# Side-chain preferences of a minibinder against ribosomal protein bL17

Target, large ribosomal subunit protein bL17 from Acidimicrobiia: MPGRPSKSRRLGGSAAHQRSMLANLVASLVAAESIVTTEAKAKAMQPVAEKLITKARKGGLHNHRQIVAFLNDREIADKLISDIGPRYANRAGGCTRILRVGPRYGDNAPMVRIELV

Starting binder, 87 residues: MKEAVEEFRELALEAMDFFFEPEFDEEKMQELKDKFYAILEKYGLELSEKNIEKLNSPELSKEELLDLILDAWIQAIEMYEAEKAAQ

Structure prediction before any mutation:
């Protein structure tokens, strides 16, 4: 068993902080419809954004409240329900795309543009 | 680490669906917790003692379960990206 790092890999951090970061990223995407961020953040936020857009397409008070509960942002939820959802009502599959931009100066983080299609 | 990220991604999306449901389904709650533990064990990952206590609490809410899973997913992504950069 020597050499296996099973108990040396510990996950930490505040769970509420990570959900808030994701919610803010999705809110930025919905507001600007095209944003630049790290590849890691885009890959995390993309399926979350797609799920919220799907919920927005269904519409109604119930779906609006659920979107507000996840995002904690009523204005973005309003835009999702009244504009984004209907805009993609007949689209099968992805409503977002990721385009590579290149590494960020300094830390060389891979940067991408994530946008509504 | 790529495989762990994909498994956490799928679990996170399931946890979101559970969060959206108005009712508290104890069987679904336990199913998601079991899947979470299975992924952690499979890839040799451990939660902090504080987060283990939260996960095992009989008072764990759907929101708290979602938060724990999202945190693990994001950290797995960060670990994978750090491993790639070290090549």
């Amino acid at each position: 068993m020597p050499g296996r790092p099973s108990k040396s890999r510990r996950l930490g951090g505040s769970a509420a902080h990570q959900r808030s970061m994701l919610a803010n990223l999705v809110a930025s995407l919905v507001a600007a419809e095209s944003i630049v961020t790290t590849e890691a953040k885009a890959k995390a936020m993309q399926p979350v954004a797609e799920k919220l857009i799907t919920k927005a397409r269904k519409g109604g008070l119930h779906n609006h409240r659920q979107i507000v509960a996840f995002l904690n942002d009523r204005e973005i939820a309003d835009k999702l329900i009244s504009d984004i959802g209907p805009r993609y009502a007949n689209r099968a599959g992805g409503c977002t795309r990721i385009l590579r931009v290149g590494p960020r100066y300094g830390d060389n983080a891979p940067m991408v543009r994530i946008e509504l299609v | 680490m790529k495989e762990a990220v994909e498994e956490f991604r799928e679990l996170a999306l399931e946890a979101m669906d559970f969060f959206f449901e108005p009712e508290f389904d104890e069987e679904k709650m336990q199913e998601l917790k079991d899947k979470f533990y299975a992924i952690l064990e499979k890839y040799g990952l451990e939660l902090s003692e504080k987060n283990i206590e939260k996960l095992n609490s009989p008072e764990l809410s759907k929101e708290e379960l979602l938060d724990l899973i999202l945190d693990a997913w994001i950290q797995a992504i960060e670990m994978y990206e750090a491993e790639k950069a070290a090549q």

The site combined the target's N-terminal loop with a helical surface where nonpolar Leu22, Ala44, Val48 and Phe70 lay among basic residues. Binder helix 1 covered target Pro47, Lys51 and Phe70, while a binder loop ran alongside target Arg9 to Leu11. Binder helix 4 spanned both regions, meeting target Leu11, Arg19, Leu22 and Ala44.

All structures were modelled, and every statement about binding is a prediction from those models, not a measurement. Each candidate was built on, and compared with, the baseline, meaning the best design up to that point.

## Helix 4 and the neighboring loop

Leu70Phe replaced a helix 4 leucine that rested against target Arg19 and Leu22. Predicted affinity was far higher, and the candidate became the baseline. The ring kept both partners and also reached target Val48 and Phe70, probably filling a nonpolar space that leucine had only partly occupied.

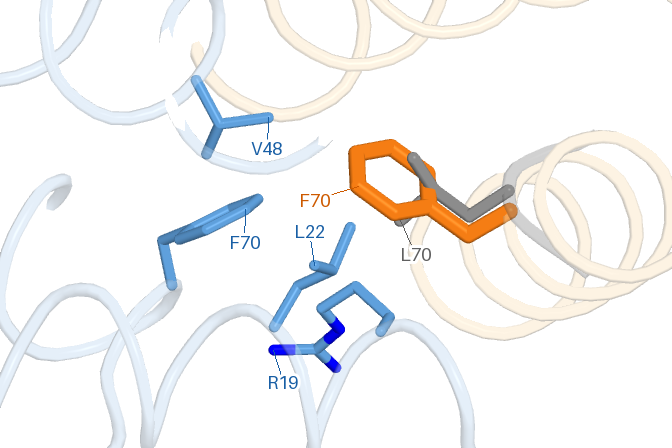
Binder Leu70Phe, with the old side chain in gray, the new one in orange, and target Arg19, Leu22, Val48 and Phe70 in blue. Each close-up shows one of several predicted models, with close polar atoms joined by dashes; the description keeps to bonds found in a majority of the models.

One turn along the helix, Trp73Tyr changed a residue that touched target Leu22, Ala44 and Val48. This candidate was predicted to bind worse and was set aside. Tyrosine hydrogen-bonded to the Ala44 backbone but lost Leu22 and Val48, suggesting that the polar bond could not replace the indole's broad nonpolar coverage.

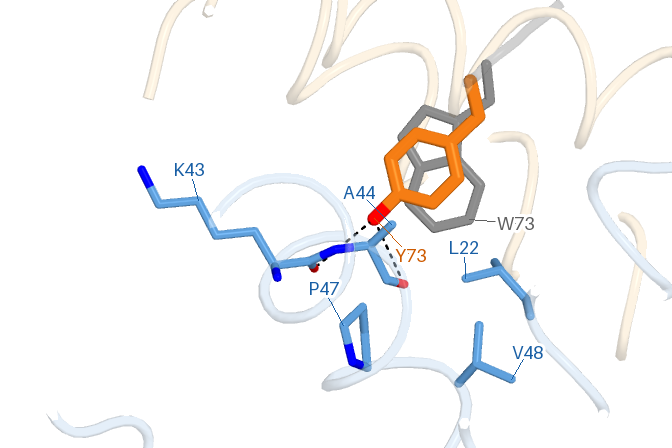
Binder Trp73Tyr with target Leu22, Ala44, Pro47 and Val48.

Gln75Leu altered a helix 4 position lying against target Leu11 and Gly12. The mutation was predicted to be neutral, so glutamine stayed. Leucine met the same residues, and its greater hydrophobicity apparently added little.

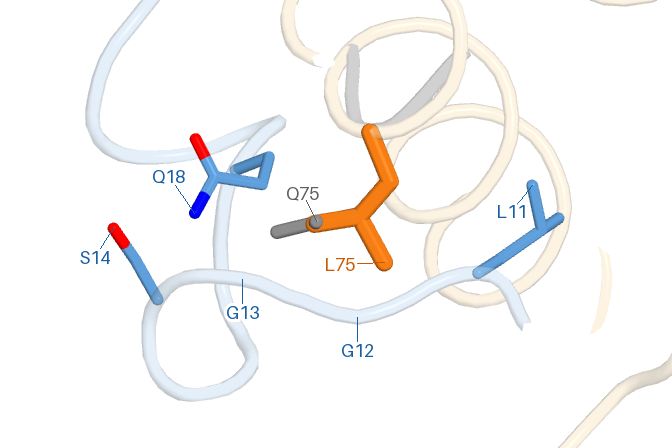
Binder Gln75Leu beside target Leu11 to Ser14 and Gln18.

In the binder loop, Ser48Tyr enlarged a residue that only grazed target Arg10. Predicted affinity was essentially unchanged, and serine was retained. Tyrosine lay along target Arg10 to Gly13 and formed a backbone hydrogen bond with Leu11. Binder Gly44 meanwhile lost its backbone bond to target Arg9, which may have offset the gain.

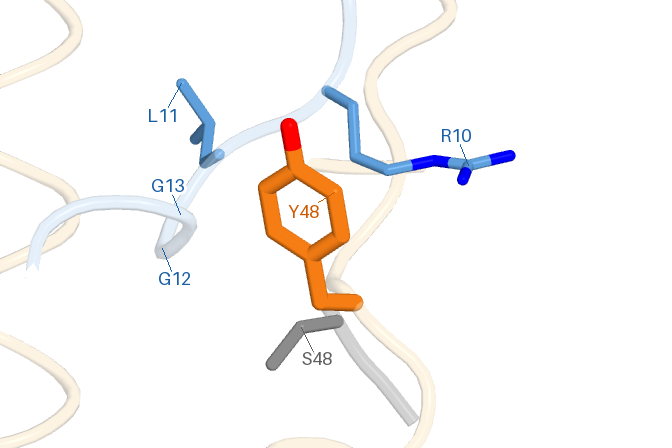
Binder Ser48Tyr alongside target Arg10 to Gly13.

Ile77Gln put an amide at a helix 4 position in marginal contact with target Ala40 and Ala44. It was expected neither to help nor to hurt and was not adopted. Glutamine hydrogen-bonded to the Ala40 backbone, perhaps just repaying the cost of taking its amide out of water.

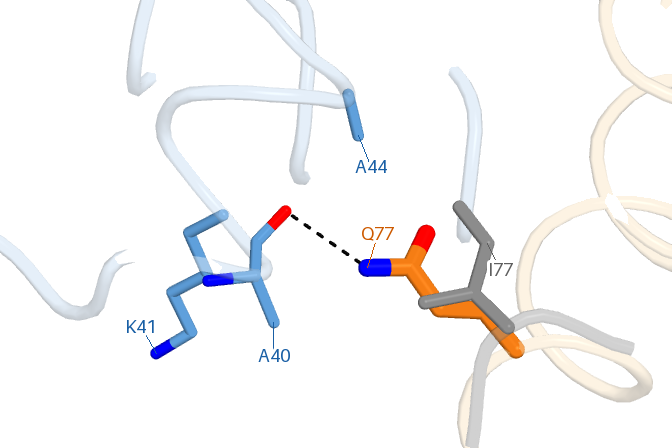
Binder Ile77Gln near target Ala40, Lys41 and Ala44.

Asp71Phe replaced a helix 4 aspartate that touched target Ala16 and Gln18 and hydrogen-bonded to the backbone of His17 and Gln18. The candidate was predicted to bind better and became the baseline. The ring gave up those bonds and spread across target Leu11 to Ala15 and Gln18. Glycines leave this loop's backbone accessible, which plausibly suited a flat aromatic face.

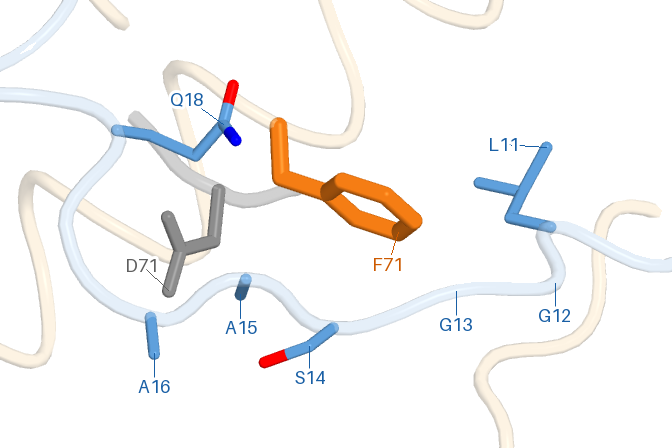
Binder Asp71Phe with target Leu11 to Ala16 and Gln18.

## Helix 1 and the binder loop

Phe8Leu shrank a helix 1 residue that had no persistent contact with the target. Predicted binding stayed about level, and the baseline stood. Leucine did not engage the target either, consistent with a position outside the interface.

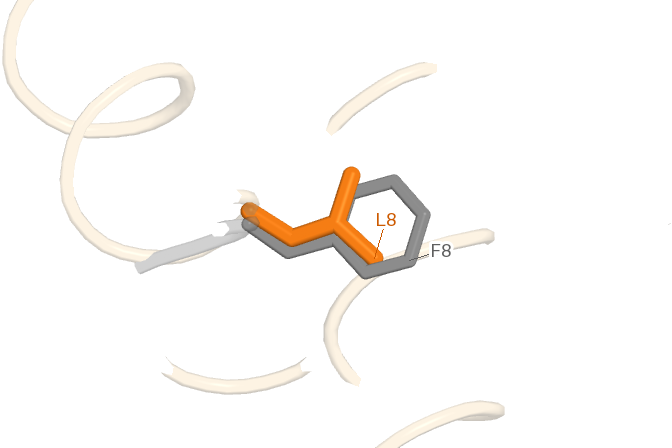
Binder Phe8Leu, with no target residue near enough to draw.

Leu47Phe changed a loop residue that brushed target Leu11. It was predicted to be neutral and was not carried forward. The ring made fuller contact with Leu11, and the contacts do not explain why this brought no advantage.

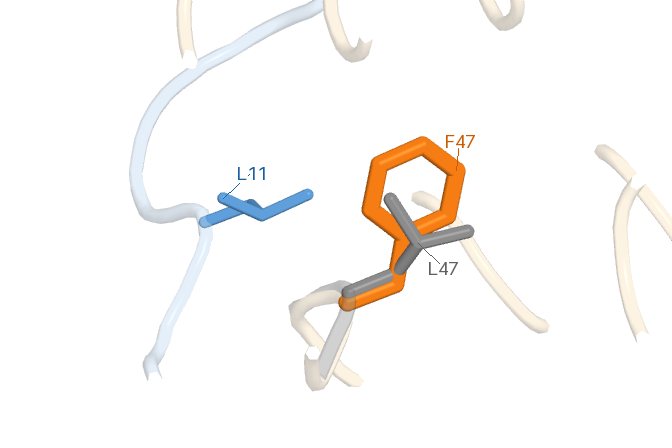
Binder Leu47Phe next to target Leu11.

## Around target Leu11 to Arg19

Glu63Trp + Asp67Leu removed two acids from helix 4. Binder Glu63 had formed a salt bridge with target Arg19, while binder Asp67 had touched target His17 and hydrogen-bonded to the backbone of Gln18 and Arg19. Predicted affinity was far lower, and the pair was rejected. Tryptophan lay against target Arg19 and Phe70, and leucine against Gln18 and Arg19, but the polar bonds were gone. Nonpolar contact was probably a poor substitute, although neither mutation was tested alone.

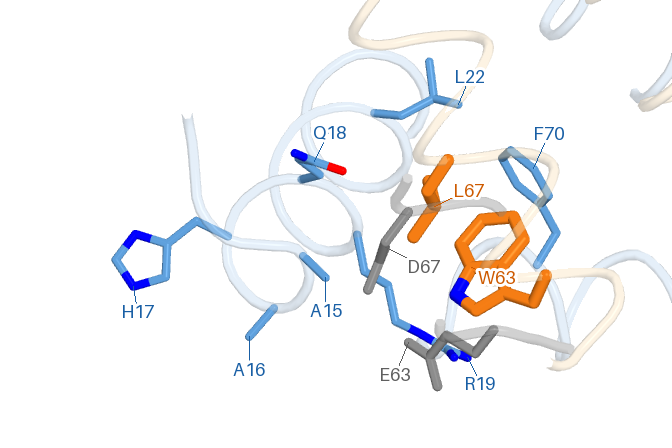
Binder Glu63Trp + Asp67Leu with target Ala15 to Arg19, Leu22 and Phe70.

Ser48Asn + Phe71Tyr changed the loop serine, then just within reach of target Leu11 and Gly13, and the ring covering target Leu11 to Ala15 and Gln18. The candidate was predicted to bind about as well as the baseline, which was kept. Asparagine hydrogen-bonded to the target backbone from Leu11 to Gly13. Tyrosine preserved most of the ring's contacts and bonded to the Gly13 backbone, suggesting that aromatic coverage mattered more here than extra hydrogen bonds.

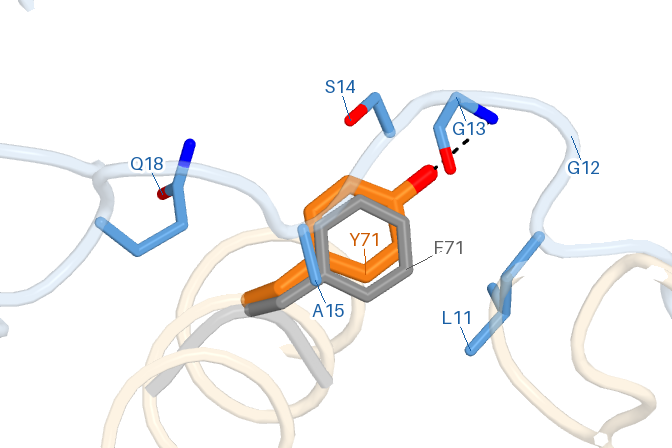
Binder Phe71Tyr against target Leu11 to Ala15 and Gln18.

## The target's helical surface and its rim

Arg9Leu replaced a binder helix 1 arginine that skimmed target Pro47. Predicted affinity hardly moved, so arginine remained. Leucine settled against Pro47 as binder Leu13 lost hold of it, apparently trading one contact for another.

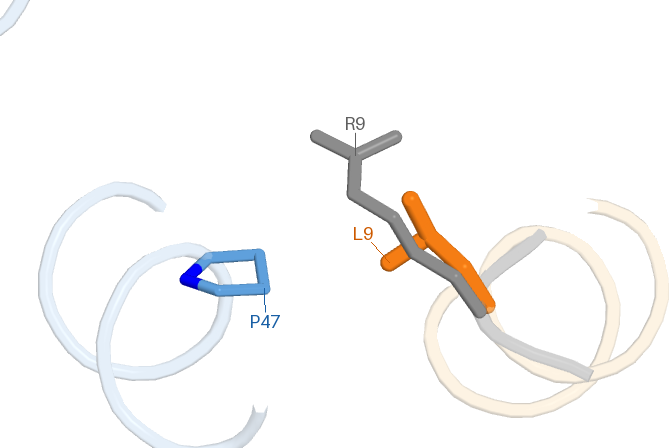
Binder Arg9Leu beside target Pro47.

Glu81Ser shortened a helix 4 glutamate that formed a salt bridge with target Lys43 but also lay against the like-charged target Glu39. The change was predicted to be neutral and was not kept. Serine scarcely reached Glu39, and losing an attraction together with a repulsion may have left the balance unchanged.

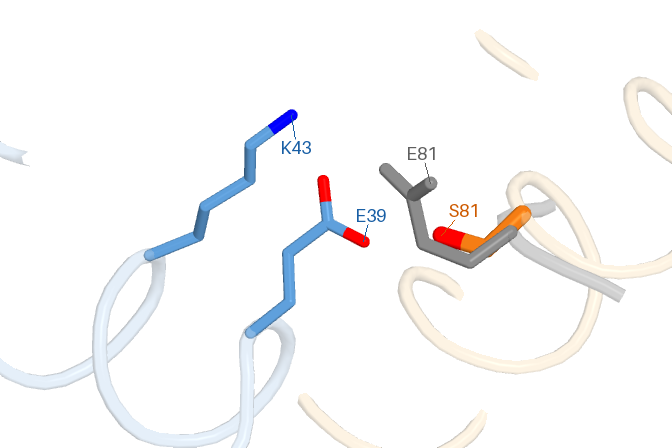
Binder Glu81Ser with target Glu39 and Lys43.

Ile74Met altered a helix 4 residue seated against target Leu22 and Ala44. It was predicted to be strongly deleterious, and isoleucine stayed. Methionine touched target Met21 and Leu22 but left Ala44, while binder Asp67 lost its bonds to the backbone of target Gln18 and Arg19. The longer side chain may have disturbed the seating of the helix.

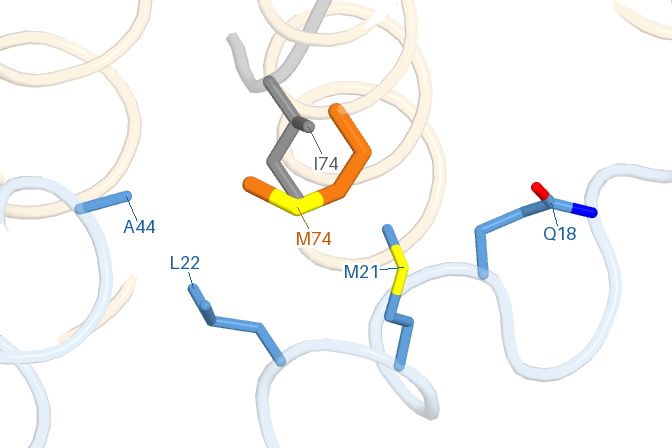
Binder Ile74Met among target Gln18, Met21, Leu22 and Ala44.

Phe20Met + Glu81Ile changed helices 1 and 4 together. Binder Phe20 had contacted target Lys51, Leu52, Lys55 and Gln66, with a backbone hydrogen bond to Gln66, and binder Glu81 still faced target Glu39 and Lys43. The pair was expected to help and became the baseline. Methionine lay against target Lys55, Gln66 and Phe70, and binder Met16 picked up target Leu52. Isoleucine met target Glu39 and Ala40, plausibly offering contact that serine had lacked without glutamate's repulsion. Either mutation, or both, could account for the gain.

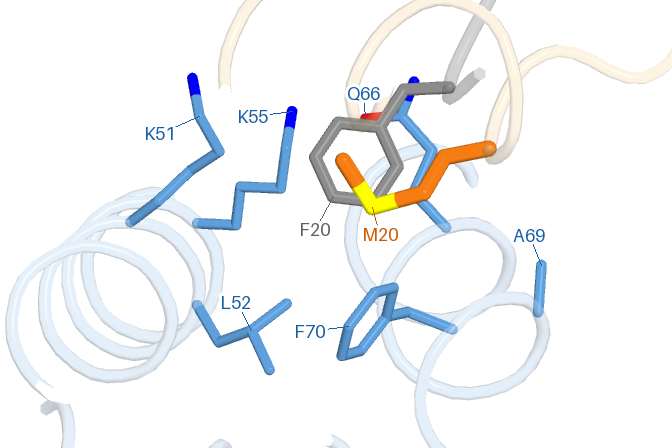
Binder Phe20Met with target Lys51, Leu52, Lys55, Gln66 and Phe70.

Phe70Pro + Ile77Val replaced the helix 4 ring that touched target Gln18, Arg19, Leu22 and Phe70, and an isoleucine by then resting on target Ala40, Lys43 and Ala44. The candidate was predicted to bind far worse and was discarded. Proline reached only target Met21 and Leu22, and valine lost Ala44. The binder also shifted, its Leu45 leaving target Arg9 and Leu11. Proline is the likelier cause, since it removes the aromatic ring and tends to distort helices, but its effect was not isolated.

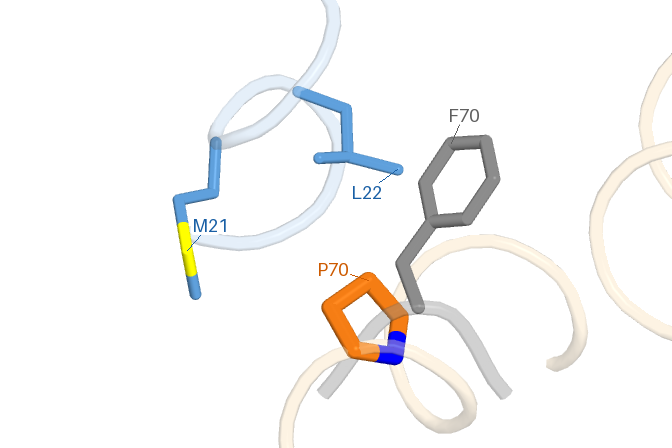
Binder Phe70Pro near target Met21 and Leu22, with the old binder superimposed on the new pose.

## Helices 3 and 4 near target Gln18

Asp67Asn removed the charge from the binder aspartate that hydrogen-bonded to the backbone of target His17, Gln18 and Arg19. Predicted affinity was similar, and aspartate was retained. Asparagine kept the bonds to Gln18 and Arg19, suggesting that hydrogen bonding mattered more here than negative charge.

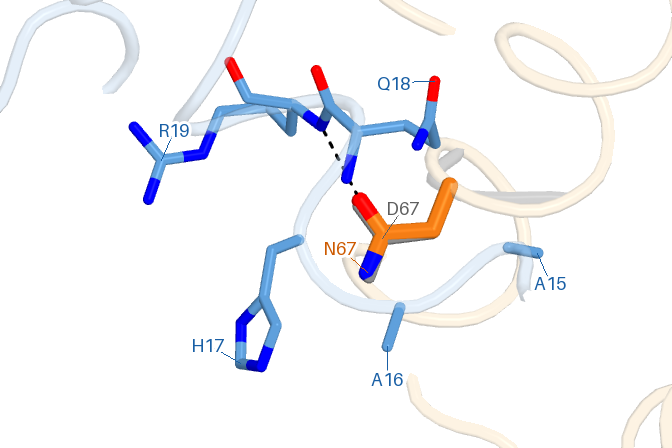
Binder Asp67Asn beside target Ala15 to Arg19.

Asn51Asp + Ile74Val changed a helix 3 asparagine bonded to the backbone of target Gly13, and the isoleucine on target Leu22 and Ala44. Together they were predicted to be neutral, leaving the baseline in place. Aspartate bonded to the backbone of target Ala15 instead, while valine only grazed target Ala40 and Ala44. Position 74 seemed to tolerate shortening better than lengthening, though the aspartate may have masked a loss.

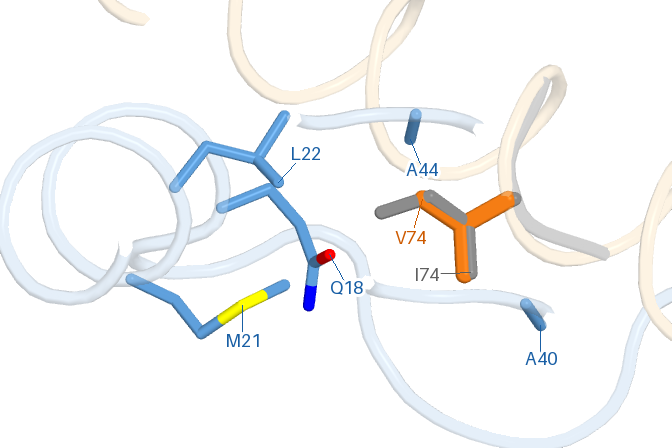
Binder Ile74Val with target Met21, Leu22, Ala40 and Ala44.

## The whole interface

The best design carried Phe20Met + Leu70Phe + Asp71Phe + Glu81Ile. It was predicted to bind far better than the starting binder, and its interface was modelled with confidence.

Final binder: MKEAVEEFRELALEAMDFFMEPEFDEEKMQELKDKFYAILEKYGLELSEKNIEKLNSPELSKEELLDLIFFAWIQAIEMYIAEKAAQ

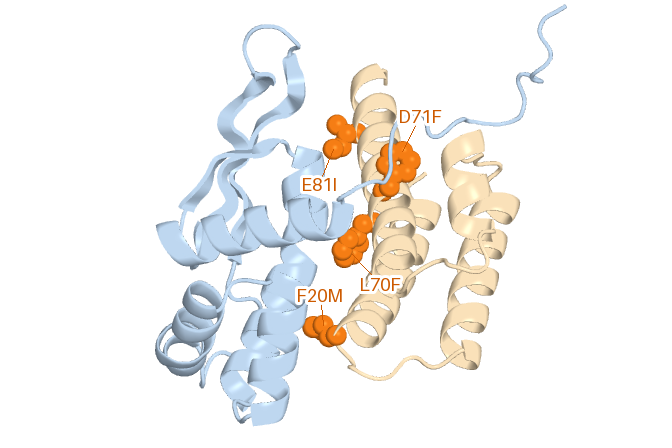
The final complex, with the target in pale blue, the binder in pale orange and the mutated side chains as orange spheres.

The predictions favor an interface carried by binder helix 4, with phenylalanine at 70 against target Leu22 and Phe70, an aromatic ring at 71 over the glycine-containing loop, and tryptophan at 73 against target Ala44 and Val48. Beside these, they favor a compact branched residue at binder position 74 and a hydrogen-bond acceptor at 67, probably supported by an acid at 63 facing target Arg19. At the rim, binder Met20 and Ile81 are favored as a pair. The final model also retains features never varied, including binder Met16 on the nonpolar surface, the salt bridge from binder Asp17 to target Lys51, and backbone pairing between binder Glu46 and the target loop.

The predictions argue against tyrosine at binder position 73, methionine at 74, nonpolar replacement of 63 and 67 together, and proline at 70, at least alongside valine at 77. They show little return from the substitutions tried in the binder loop, and favor broad aromatic contact from helix 4 that leaves its polar anchors around target Gln18 and Arg19 intact.